Designing a nanobody against a bacterial archease domain-containing protein

The target, an archease domain-containing protein from bacteria, had this sequence: MPGSYKFIDHTADIACEISGDTIDELFTAASEAWRSSVVDETNYCEIETKTIELESFSKEQLLVDFLNELNFLLFTRKWLFNLIVDISITKKNGEWEIKAEIEGMPLSSEIKLKQEIKAITFHQMEIEKKGNKYSTLLVFDI

The starting nanobody, numbered sequentially along the chain, was: QVQLQESGGGLVQAGGSLRLSCAASGNSDSRGFRGWYRQAPGKEREFVAAIRRSGNTDYADSVKGRFTISRDNAKNTVYLQMNSLKPEDTAVYYCASNYPGYWGQGTQVTVSS

All structures and binding changes described here were predicted by computation, and none was observed in an experiment.

The first design changed the nanobody's arginine 31 to tyrosine in CDR1 and asparagine 98 to lysine in CDR3. Computed binding went down relative to the start. Arg31 had formed salt bridges with the target's Glu55 and Glu95, while Asn98 had only grazed its Asp65. The variant could not be placed reliably on the target, so its contacts were unknown. Tyrosine cannot form those salt bridges, but either substitution could have been responsible.

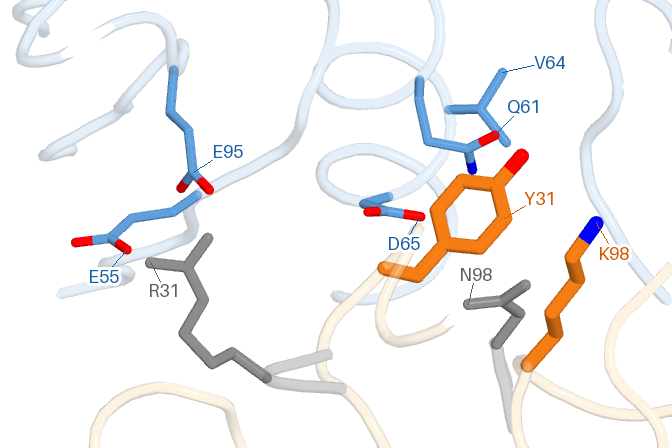
Arginine 31 to tyrosine and asparagine 98 to lysine are overlaid on the earlier pose, with old side chains gray, new ones orange and target residues, including Glu55, Asp65 and Glu95, blue. Each close-up shows one of several predicted models, with close polar atoms joined by dashes; the text counts only contacts that most of the models share.

Again from the starting nanobody, two CDR2 substitutions were made together, arginine 52 to proline and aspartate 58 to isoleucine. They were predicted to impair binding. Both original residues had met an opposite charge on the target, Arg52 pairing with Glu69 and Asp58 with Arg77. No dependable pose emerged for the variant. Removing these charges was a plausible cause, and proline may also have distorted the backbone.

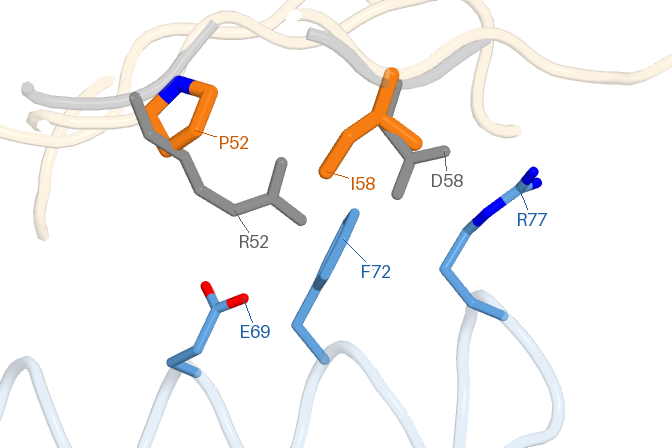
Arginine 52 to proline and aspartate 58 to isoleucine are overlaid on the earlier pose beside target Glu69, Phe72 and Arg77.

Changing tyrosine 99 to asparagine in CDR3 gave a design that came out behind the start in the prediction. Tyr99 had lain against Asn68, Glu69 and Phe72 on a target helix and hydrogen-bonded to Glu69. The variant's position was uncertain. Asparagine can form hydrogen bonds too, which suggested that the broad aromatic ring was what the site missed.

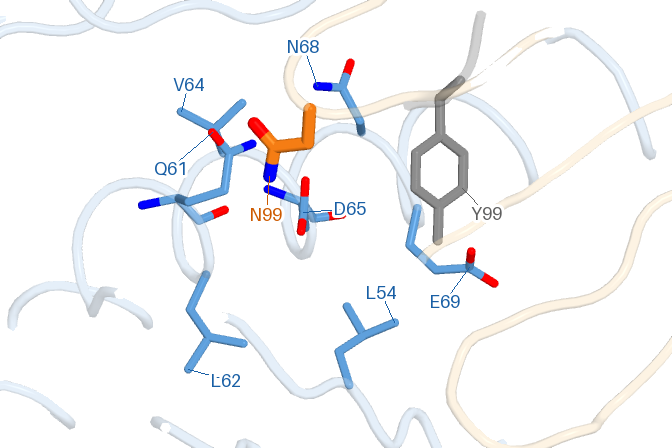
Tyrosine 99 to asparagine is overlaid on the earlier pose near target Asp65, Asn68 and Glu69.

The next design changed serine 28 to isoleucine in CDR1 and asparagine 56 to serine in CDR2. The modelled interface improved, making this the best design so far. Neither position had a consistent target contact before or after, so direct contacts did not explain the gain. Elsewhere, the nanobody's Tyr37 gained a hydrogen bond to target Thr76, and its Arg53 and Asn98 settled against target Gln61 and Ala119, respectively. Its Arg31 lost the salt bridges to Glu55 and Glu95, suggesting that they were dispensable.

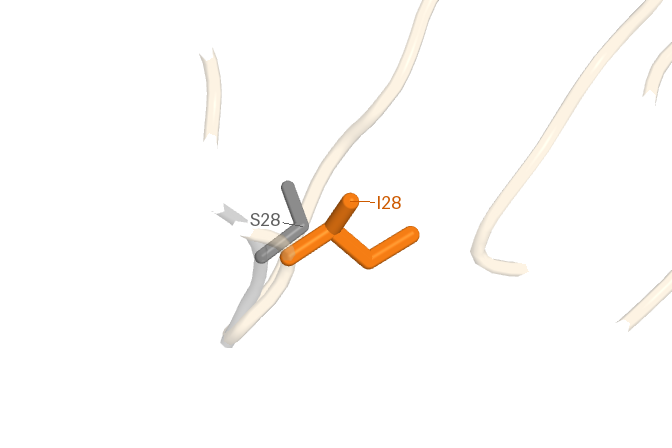
Serine 28 to isoleucine is shown with the old nanobody overlaid on the new pose and no target residue close enough to draw.

On that background came arginine 34 to methionine in CDR1 and glycine 101 to lysine in CDR3. Computed binding went up sharply, and both were carried forward. Position 34 had no lasting target contact in either form, and Lys101 gave up the backbone hydrogen bond that Gly101 had made with target Lys118. The nanobody shifted, losing among other contacts the bond from its Tyr37 to Thr76, while its Asp29 gained hydrogen bonds to target Ser56 and the backbone of Phe57. The benefit may have come from this repositioning, though it could not be assigned to either substitution.

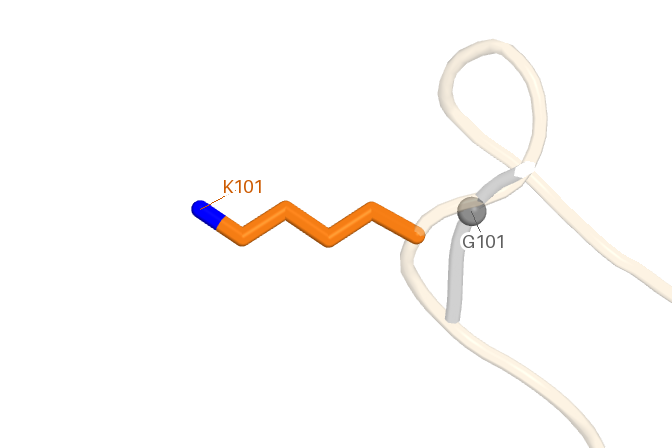
Glycine 101 to lysine is shown with the old nanobody overlaid on the new pose and no target residue within drawing range.

Changing aspartate 29 to phenylalanine in CDR1 was predicted to destabilize the complex greatly compared with the best design so far. Asp29 had nestled against target Ser56 and Phe57 and hydrogen-bonded to both, whereas the variant found no convincing placement. A bulky ring with no hydrogen-bonding groups probably fitted poorly where a small polar side chain had sat.

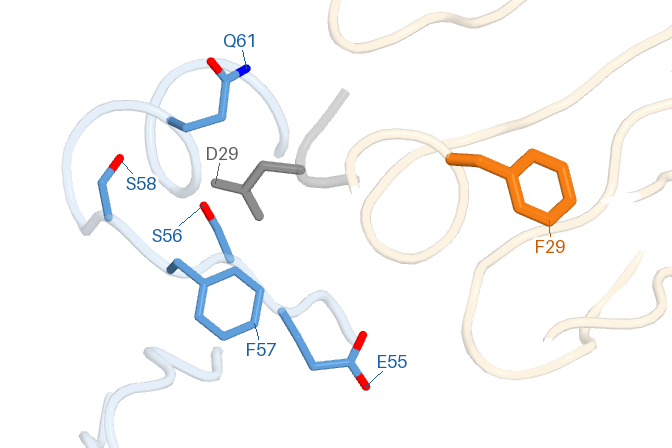
Aspartate 29 to phenylalanine is overlaid on the earlier pose near target Ser56, Phe57 and Gln61.

Another design changed the same aspartate 29 to tyrosine. It came out far behind in the prediction, and Asp29 stayed. Again there was no trustworthy pose to show what became of the contacts with target Ser56 and Phe57. Adding a hydroxyl to the ring brought no rescue, hinting that the position favored small size, negative charge or both.

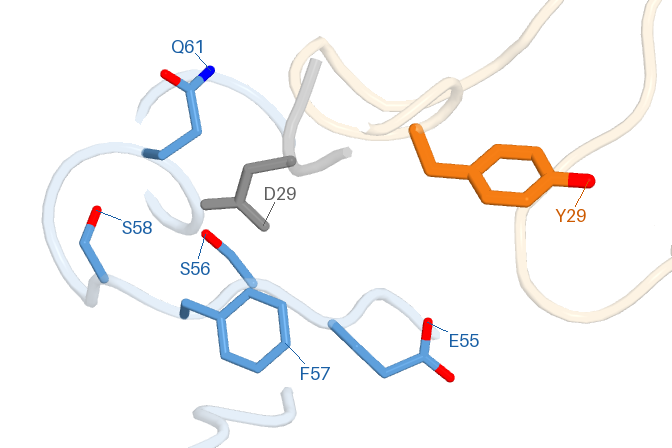
Aspartate 29 to tyrosine is overlaid on the earlier pose near target Ser56, Phe57 and Gln61.

The substitution of serine 54 to threonine in CDR2 left computed binding essentially unchanged and was not adopted. Ser54 had only brushed target Glu53. Thr54 hydrogen-bonded to that residue's backbone and rested along the strand from Glu53 to Glu55. Meanwhile, the nanobody's Arg53 lost its salt bridge to target Glu95, and its Asp29 fitted less closely against target Ser56, so gains and losses may have cancelled.

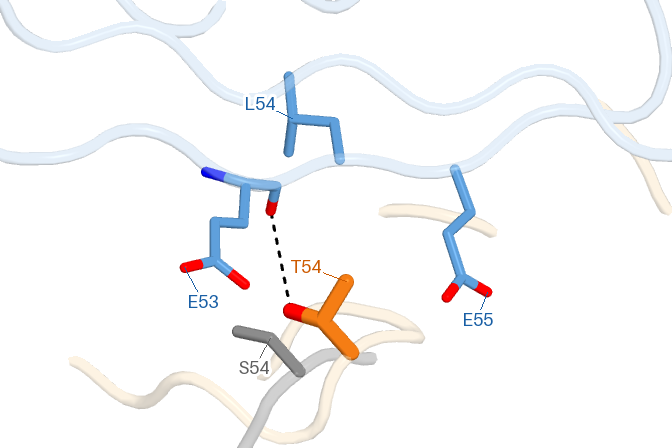
Serine 54 to threonine is shown beside target Glu53, Leu54 and Glu55.

Next, arginine 53 to histidine was paired with aspartate 58 to glutamate, both in CDR2. The modelled interface deteriorated badly. Arg53 had leaned on target Glu55 and formed a salt bridge with Glu95, but the shorter, mostly neutral histidine hardly reached either. Glu58 kept the salt bridge to target Arg77 and the contact with Phe72, though it no longer lay snugly against the arginine. The nanobody's Asp29 also lost its hold on target Ser56 and Phe57. Removing a positive charge beside an acidic patch was a plausible cause, but it was not tested alone.

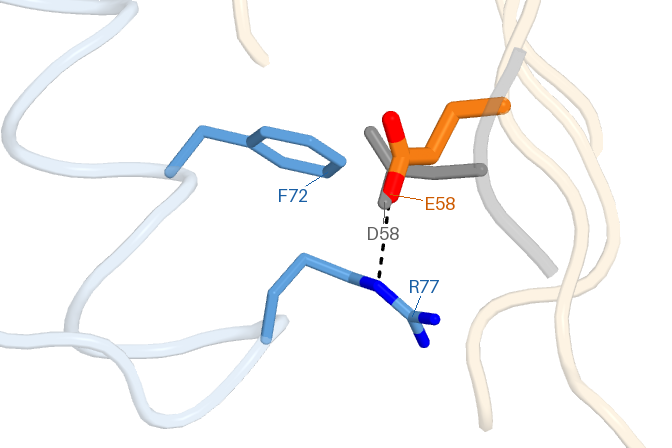
Aspartate 58 to glutamate is shown with target Phe72 and Arg77.

Changing asparagine 98 to aspartate in CDR3 was predicted to improve binding, and this became the best design so far. Asn98 had made only glancing contact with target Gln61 and Asp65. Asp98 put a negative charge near Asp65, which would normally be repulsive, so the local chemistry did not explain the result. The benefit may have arisen in CDR2, where Arg52 gained contact with target Leu54, Arg53 met target Phe57, and Ser54 hydrogen-bonded to the backbone of target Glu53. The nanobody's Asp29 lost its bonds to target Ser56 and Phe57, so those were apparently not essential.

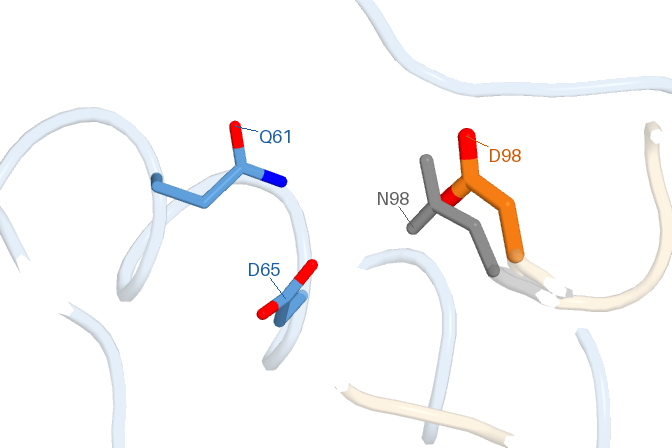
Asparagine 98 to aspartate is shown with target Gln61 and Asp65.

With Asp98 in place, phenylalanine 33 to serine in CDR1 was combined with tyrosine 99 to glutamate in CDR3. Computed binding went down steeply. Both rings had pressed against target Phe72, and Tyr99 had also covered Asp65, Asn68 and Glu69 on the target helix. The variant could not be positioned with any certainty. It probably suffered from losing aromatic surface, from bringing another negative charge toward an acidic patch, or from both.

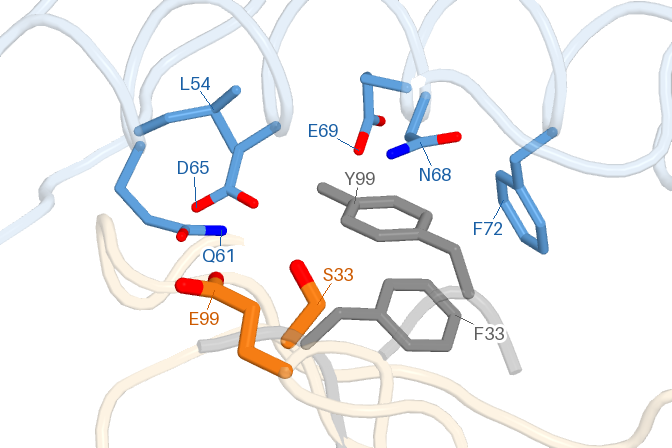
Phenylalanine 33 to serine and tyrosine 99 to glutamate are overlaid on the earlier pose near target Asp65, Asn68, Glu69 and Phe72.

A design changing aspartate 29 to histidine in CDR1 and tyrosine 59 to arginine in CDR2 came out far behind in the prediction. Position 29 traded contact with target Gln61 for Phe57, which the nanobody's Ile28 had been touching and now left. Arg59 preserved the hydrogen bond to target Arg77, as expected for a bond made by the nanobody's backbone. The result fitted the earlier difficulty with rings at position 29, although Arg59 could also have contributed.

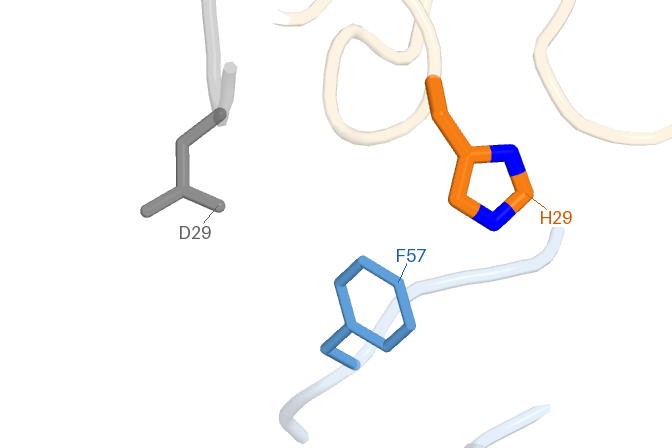
Aspartate 29 to histidine is shown beside target Phe57, with the old nanobody overlaid on the new pose.

On its own, phenylalanine 33 to glutamate was predicted to destabilize the complex severely. Phe33 had rested on target Phe72, whereas Glu33 found no stable partner. The pose shifted, and the nanobody's Ile28, Asp29 and Ser54 lost their close fit against target Phe57, Gln61 and Glu53, respectively. A charged side chain is a poor match for an aromatic face, and the wider losses suggested that the paired rings had helped to orient the nanobody.

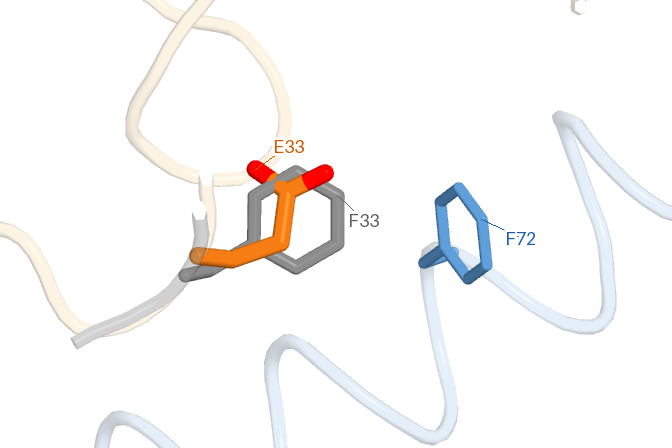
Phenylalanine 33 to glutamate is shown with target Phe72.

Another CDR1 design changed isoleucine 28 to methionine. The modelled interface deteriorated. Ile28 had sat against target Phe57, but Met28 made no persistent contact. The nanobody's Ser30 met Phe57 instead and its Arg53 gained salt bridges to target Glu55 and Glu95, without making up the difference. Since both side chains are hydrophobic, isoleucine's branched, less flexible shape may have been what counted.

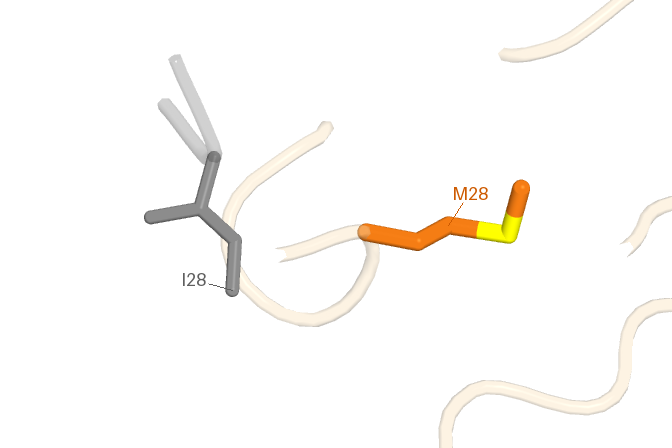
Isoleucine 28 to methionine is shown with the old nanobody overlaid on the new pose and no target residue near enough to draw.

In CDR2, serine 54 to tryptophan was combined with serine 56 to methionine. The pair was predicted to impair binding relative to the best design so far. Ser54 had followed the target strand from Glu53 to Glu55 and hydrogen-bonded to the backbone of Glu53. Trp54 instead bonded to target Glu55 and reached Glu97. The nanobody's Ser56 had only skimmed Glu53, and Met56 came near more of the target without settling against it. The larger residues may have fitted the strand less well, though their effects were not separated.

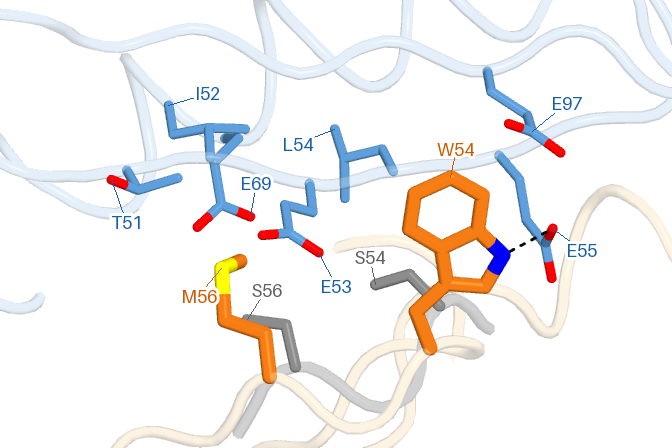
Serine 54 to tryptophan and serine 56 to methionine are shown with target Thr51 through Glu55, Glu69 and Glu97.

The best design overall carried serine 28 to isoleucine, arginine 34 to methionine, asparagine 56 to serine, asparagine 98 to aspartate and glycine 101 to lysine. It came out far ahead of the start in the prediction, with a confidently modelled interface.

Its sequence was: QVQLQESGGGLVQAGGSLRLSCAASGNIDSRGFMGWYRQAPGKEREFVAAIRRSGSTDYADSVKGRFTISRDNAKNTVYLQMNSLKPEDTAVYYCASDYPKYWGQGTQVTVSS

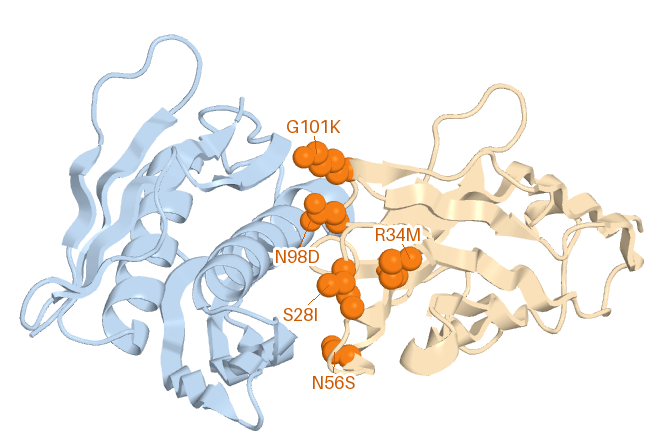
The whole final complex is shown with the target pale blue, the nanobody pale orange and the side chains that differ from the start as orange spheres.

Against this target, the predictions favored aromatic residues around its Phe72. The nanobody supplied Phe33, Tyr99 and the untested framework residue Phe47, with Tyr99 also hydrogen-bonding to target Glu69. Complementary charges flanked these rings, the nanobody's Arg52 facing Glu69 and its Asp58 facing Arg77. Along the target's stretch from Glu53 to Gln61, the favored nanobody residues were arginine at 53, a small hydroxyl side chain at 54, branched isoleucine at 28 and aspartate at 29. The predictions also favored Asp98 and the pair of Met34 and Lys101, whose benefits appeared to be indirect.

They argued against replacing the rings at nanobody positions 33 and 99 with small polar or acidic residues, and against putting a ring at 29. On the weaker evidence of paired substitutions, they also disfavored removing the charges in CDR2 or enlarging positions 54 and 56 together.